Biochemist: The target is a peptidase S24/S26A/S26B/S26C domain-containing protein from Sphingobium quisquiliarum: MLPHPRERLIPVYAASLLFPEEDGVSLANELEVWEGDLSRPAAYMAAPFGRNDADRYFAIYIPGEAMEPRFKAGERVILDRIKPASIQTDVLVQLRDDTGRSLWTIGKLSARDRNLISLTQYRDKVTASIHRSKIRHIFPIIGMIDDDR

The starting binder is a nanobody: QVQLQESGGGLVQAGGSLRLSCAASERTFSNYDMGWFRQGPGKEREFAAAISRSGGSTYYADSVKGRFTISRDNDKNTVYLQMNSLKPDDTAVYYCAAWQFFFGGPGDAEEFADYWGQGTQVTVSS

How does it sit?

Structural biologist: Every structure, gain, loss and tie here is computed, not measured. Numbering runs sequentially along each chain, not by an antibody scheme.

In CDR2, S52, S54, S57 and T58 hydrogen-bond to target D55 or R56, while Y59 lies against target I82, K83 and P84. In CDR3, W99 bonds to the backbone of target R81, and F101 and F102 cover a patch around target Y13 and L38. Each candidate is compared with the reference, the best design so far.

Biochemist: What does F102I do in CDR3?

Structural biologist: It ranks better and becomes the reference. Phenylalanine rests on target Y13 and L38, whereas isoleucine meets target I82 in a shifted pose. Binder F101 leaves target Y13 and W104 and joins binder F103 against target H137, so the gain may reflect the wider rearrangement.

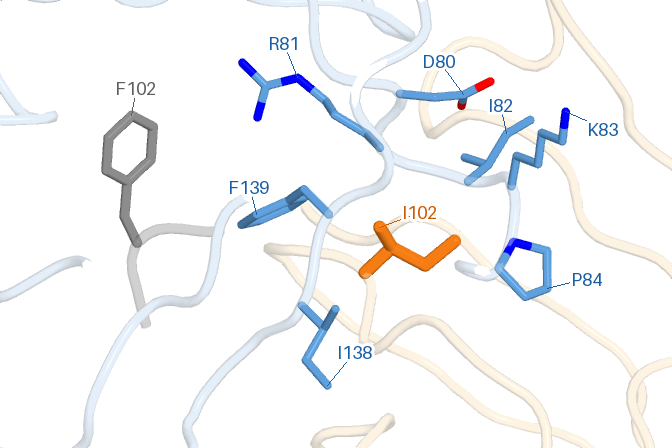
F102I, with the old binder overlaid on the new pose, shows the old side chain in gray, the new in orange, and target residues including I82 and P84 in blue. In every panel, a dashed line is a polar contact in that particular model; the description keeps to bonds found in a majority of the models.

Biochemist: And E111Q, in the same loop?

Structural biologist: It is predicted to be harmless, and the reference stays. Neutral glutamine gives up the salt bridge to target R132 and finds no lasting partner as the pose moves. That bridge seems dispensable.

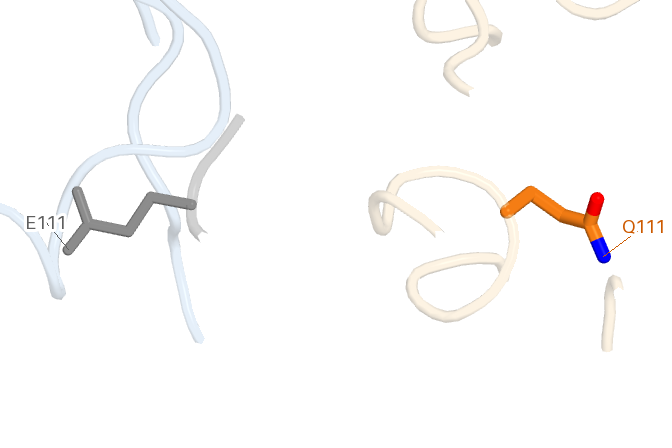
E111Q is shown with no target residue near enough to draw.

Biochemist: What about Y59M in CDR2?

Structural biologist: A large predicted loss. Tyrosine spans target I82, K83 and P84, and flexible methionine may be a poor substitute for its flat ring. The candidate cannot be placed reliably, so its contacts are unknown.

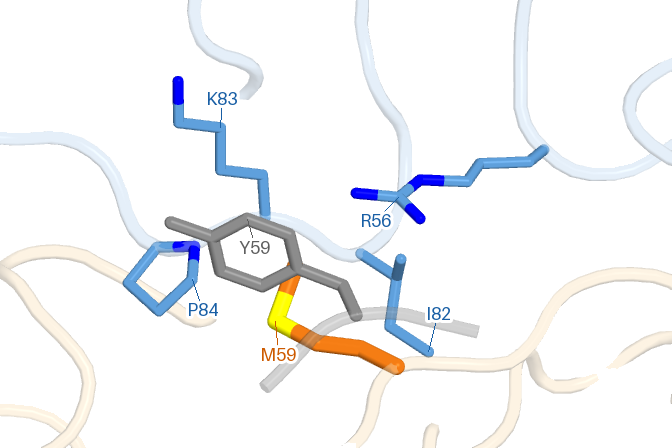
Y59M is shown with target R56, I82, K83 and P84.

Biochemist: How does leucine fare there, Y59L?

Structural biologist: It ranks far worse, also without a trustworthy pose. Hydrophobicity alone apparently cannot replace tyrosine on that target loop.

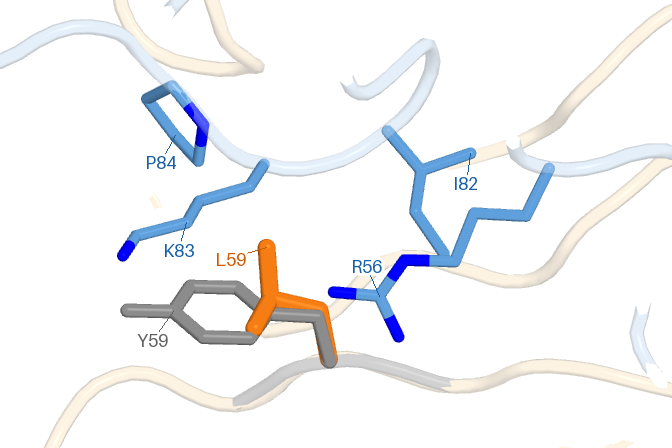
Y59L is overlaid on the earlier pose beside target I82, K83 and P84.

Biochemist: What happens with F112Y in CDR3?

Structural biologist: It is predicted to be helpful and is kept. The reference's phenylalanine has no stable contact, and tyrosine only grazes target R112, R136 and H137. The pose shifts, bringing binder W99 onto target H137 in place of binder F101 and F103, and returning F101 to target Y13. A hydroxyl may suit these polar surroundings, but such light contacts explain little.

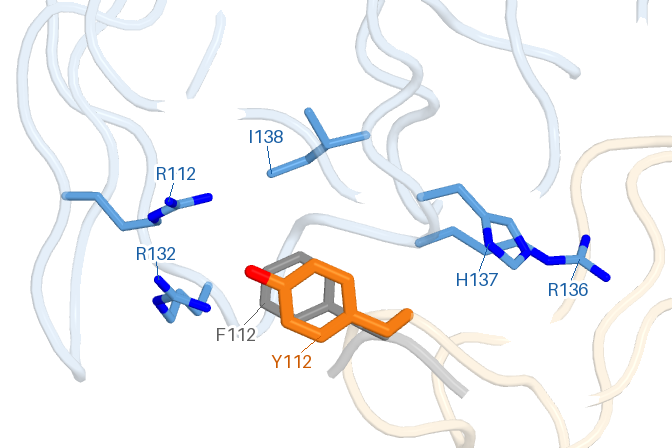
F112Y appears among target R112, R132, R136 and H137.

Biochemist: And S54A in CDR2 together with I102P in CDR3?

Structural biologist: The pair is superior by the score, and both carry forward. Alanine loses serine's side-chain hydrogen bond to target D55 but keeps the backbone one, and binder G55 and G56 add their own. Position 102 moves from target S39 to the hydrophobic L38, and proline may stiffen the loop. Neither mutation can be credited alone.

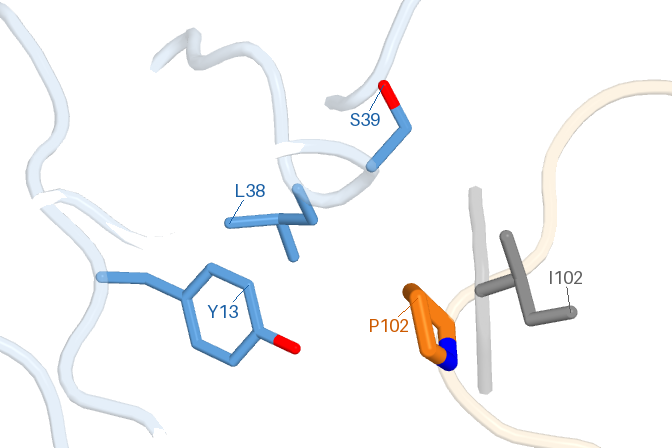
I102P is shown with target Y13, L38 and S39.

Biochemist: On that background, what does Y59I do?

Structural biologist: It is predicted to be very harmful. Tyrosine's packing on target I82 through P84 gives way to an uncertain pose. Methionine, leucine and isoleucine all lack its ring and hydroxyl, so either feature could matter.

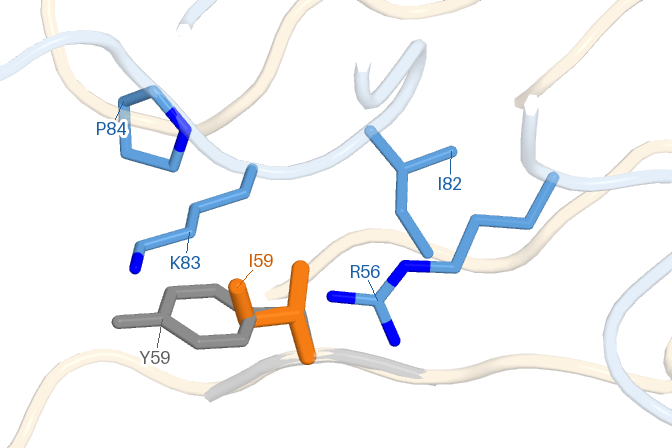
Y59I is overlaid on the earlier pose near target I82, K83 and P84.

Biochemist: How about E111Y?

Structural biologist: It ranks about level and is not adopted. Salt bridges to target R112 and R132 are exchanged for packing against target I138. As with glutamine, the negative charge appears optional.

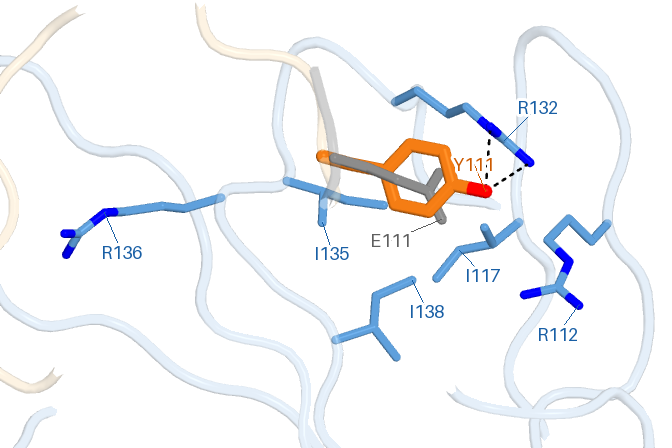
E111Y appears with target R112, R132 and I138.

Biochemist: What of R53S in CDR2 with E110R in CDR3?

Structural biologist: Together they are predicted to be harmless, leaving the reference unchanged. Serine removes a positive charge near target R81 and makes a backbone hydrogen bond to target D55. Position 110, which only brushed target R136, now puts a positive charge near target R132. One repulsion may simply replace another.

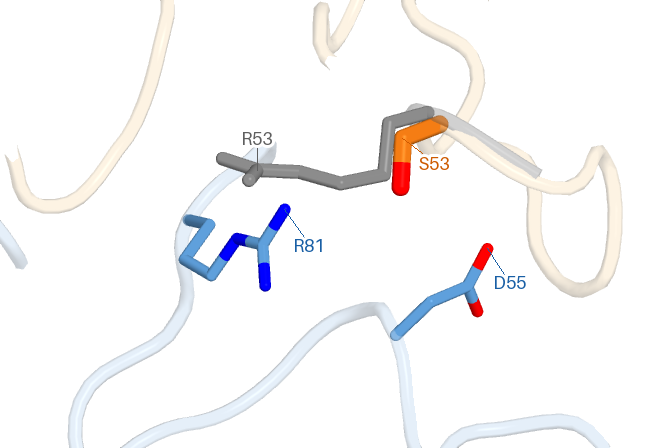
R53S is shown with target D55 and R81.

Biochemist: And R53W by itself?

Structural biologist: It is far inferior by the score. The like-charge pairing with target R81 disappears, but tryptophan hardly reaches that residue. The pose shifts and binder W99 loses target I82, suggesting that the bulky ring is poorly accommodated.

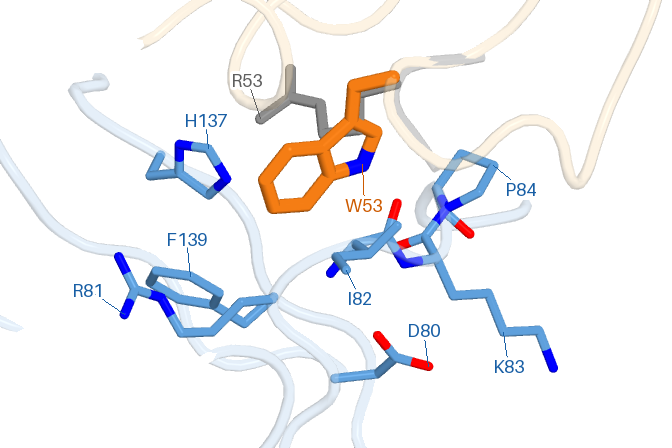
R53W, with the old binder overlaid on the new pose, appears near target R81, I82 and H137.

Biochemist: What does G104F do in CDR3?

Structural biologist: It ranks far worse. Glycine only skims target R136, and with phenylalanine no dependable pose emerges. The loop may need glycine's small size or backbone freedom.

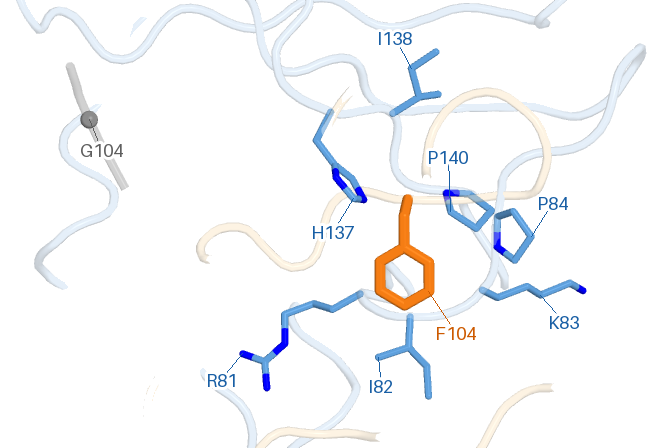
G104F is overlaid on the earlier pose with target R81, I82 and H137.

Biochemist: And next door, G105E?

Structural biologist: A predicted gain, making this the reference. Glycine's backbone hydrogen bond to target R136 goes, and glutamate makes only marginal contact, but binder P106 now rests against that arginine. The new packing or a favorable charge near a basic surface may help, though the contacts do not settle it.

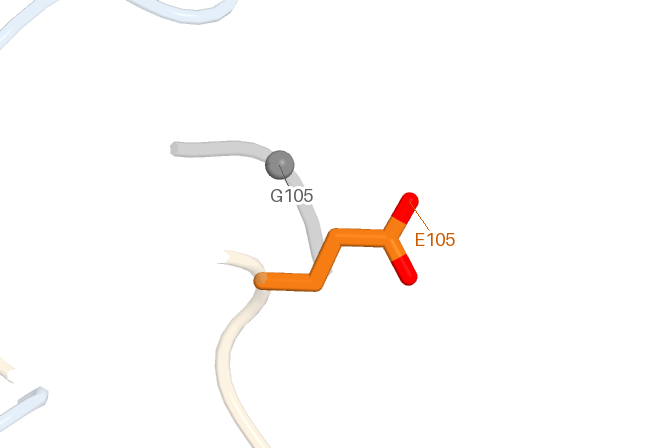
G105E is shown with no target residue within drawing range.

Biochemist: How does F101H fare in that loop?

Structural biologist: It is predicted to be harmful. Phenylalanine here lies against target R136, H137 and F139, while histidine merely grazes target R81. The smaller, more polar ring probably fills that site less well.

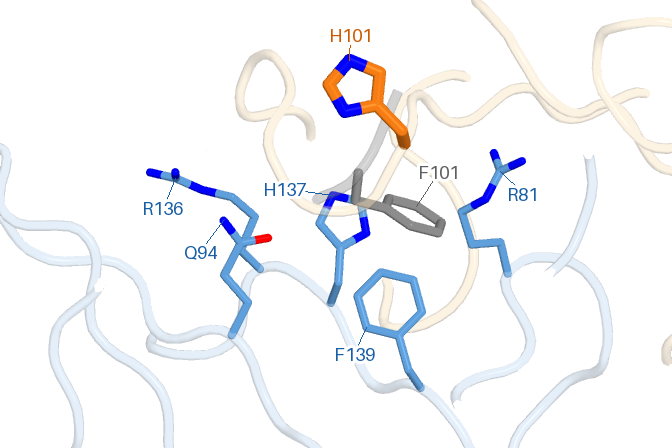
F101H appears with target R81, R136, H137 and F139.

Biochemist: What about shortening an acid, E110D?

Structural biologist: There is no clear predicted change, so glutamate stays. It has no steady partner, and aspartate scarcely reaches target R96 and R136. Binder A109 and Y112 gain hydrogen bonds to target R96 and R132 respectively, perhaps offset by Y112 leaving target P84.

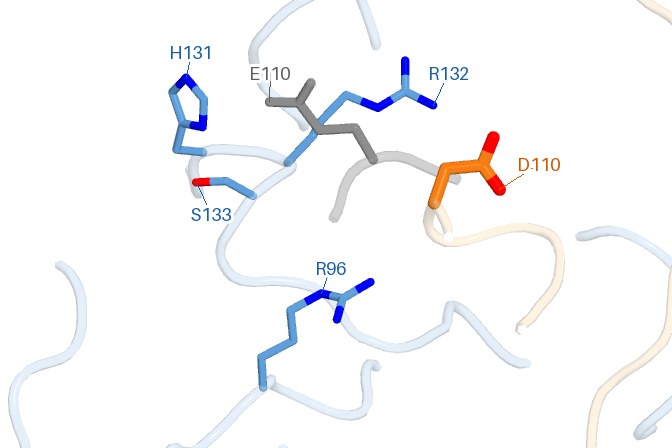
E110D is shown near target R96, R132 and S133.

Biochemist: And G56H in CDR2 with G107Y in CDR3?

Structural biologist: That candidate ranks worse. Histidine keeps the backbone bond to target D55 and adds packing on target N52 and D55. Tyrosine, however, loses glycine's backbone bond to target R96, and binder P102 loses its own to target R136. The CDR3 losses may dominate, but the mutations are not separated.

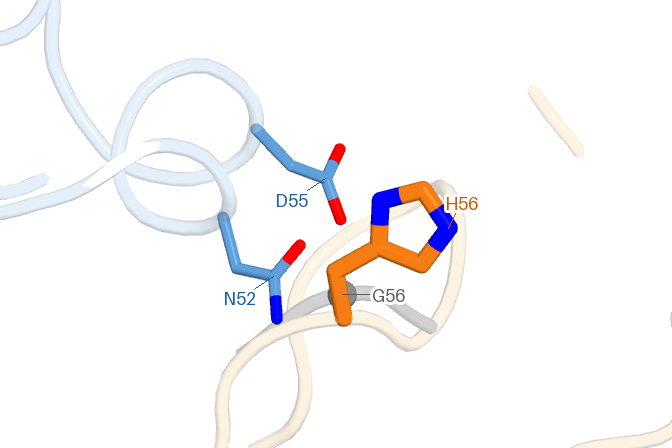
G56H appears beside target N52 and D55.

Biochemist: What follows from P106Y in CDR3?

Structural biologist: A large predicted loss. Proline sits against target R96 and R136, while the tyrosine candidate has no reliable placement. Proline's compact, constrained ring may shape this turn.

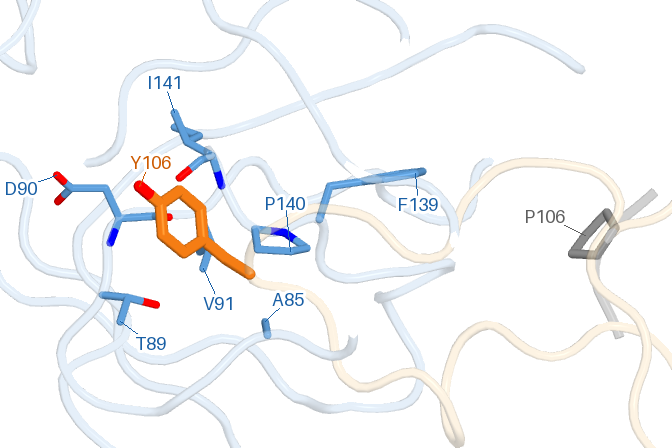
P106Y is overlaid on the earlier pose near target V91, F139 and P140.

Biochemist: How does R53V compare?

Structural biologist: It ranks far worse. Arginine packs against target R81 despite their like charges, whereas valine makes little contact with target D55 or R81. Binder T58 loses its bond to target R56, and binder P102 loses target F58 and Q94 as binder F101 moves onto the hydrophobic patch. Given the tryptophan and serine results, this charged site may prefer polar residues, though serine appears only in a pair.

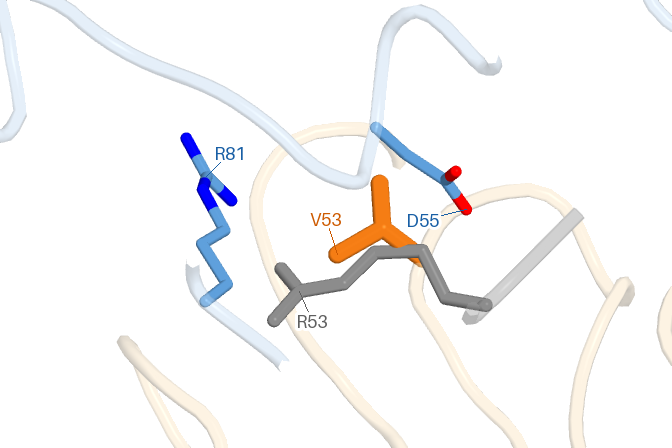
R53V is shown with target D55 and R81.

Biochemist: And D114H in CDR3?

Structural biologist: It is inferior by the score. A salt bridge to target R136 becomes packing and a hydrogen bond with target H137. The pose shifts, with binder F101 losing target H137 and binder P102 losing target F58 and Q94. The bridge may hold the loop in register.

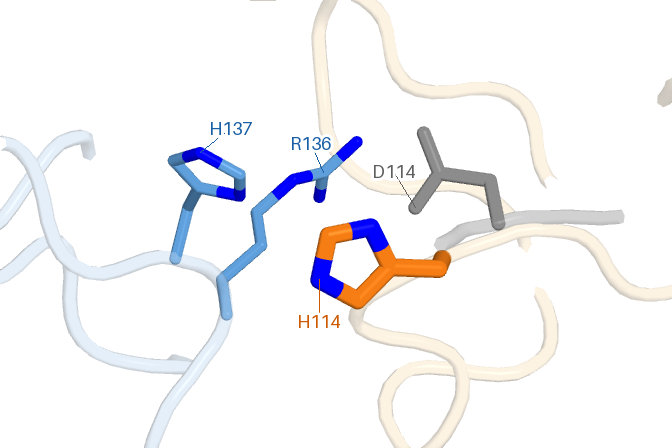
D114H appears with target R136 and H137.

Biochemist: Which design comes out best overall?

Structural biologist: The one carrying S54A, F102P (by way of isoleucine), G105E and F112Y. It ranks far better than the start and has a confidently predicted interface: QVQLQESGGGLVQAGGSLRLSCAASERTFSNYDMGWFRQGPGKEREFAAAISRAGGSTYYADSVKGRFTISRDNDKNTVYLQMNSLKPDDTAVYYCAAWQFPFGEPGDAEEYADYWGQGTQVTVSS

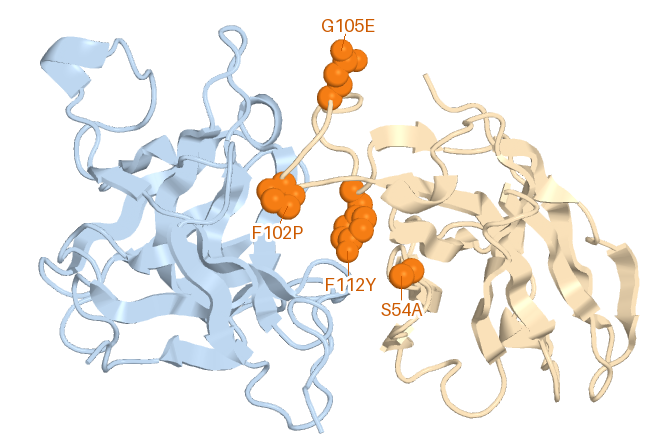
The whole final complex shows the target in pale blue and the binder in pale orange, with side chains that differ from the start as orange spheres.

Biochemist: So what does this target want from a binder?

Structural biologist: The predictions favor tyrosine at binder 59 against target I82 through P84, with small CDR2 residues hydrogen-bonding to target D55 and R56. In CDR3, they favor phenylalanine at 101 against target H137 and F139, and accommodate proline at 102 on target L38, F58 and W104. Binder G104, P106 and G107 fit around target R96 and R136, with glutamate favored at 105 and aspartate at 114 pairing with that R136.

Binder positions 110 and 111 appear tolerant. The predictions argue against aliphatic replacements at 59, hydrophobic ones at 53, histidine at 101 or 114, and bulky aromatics at 104 or 106.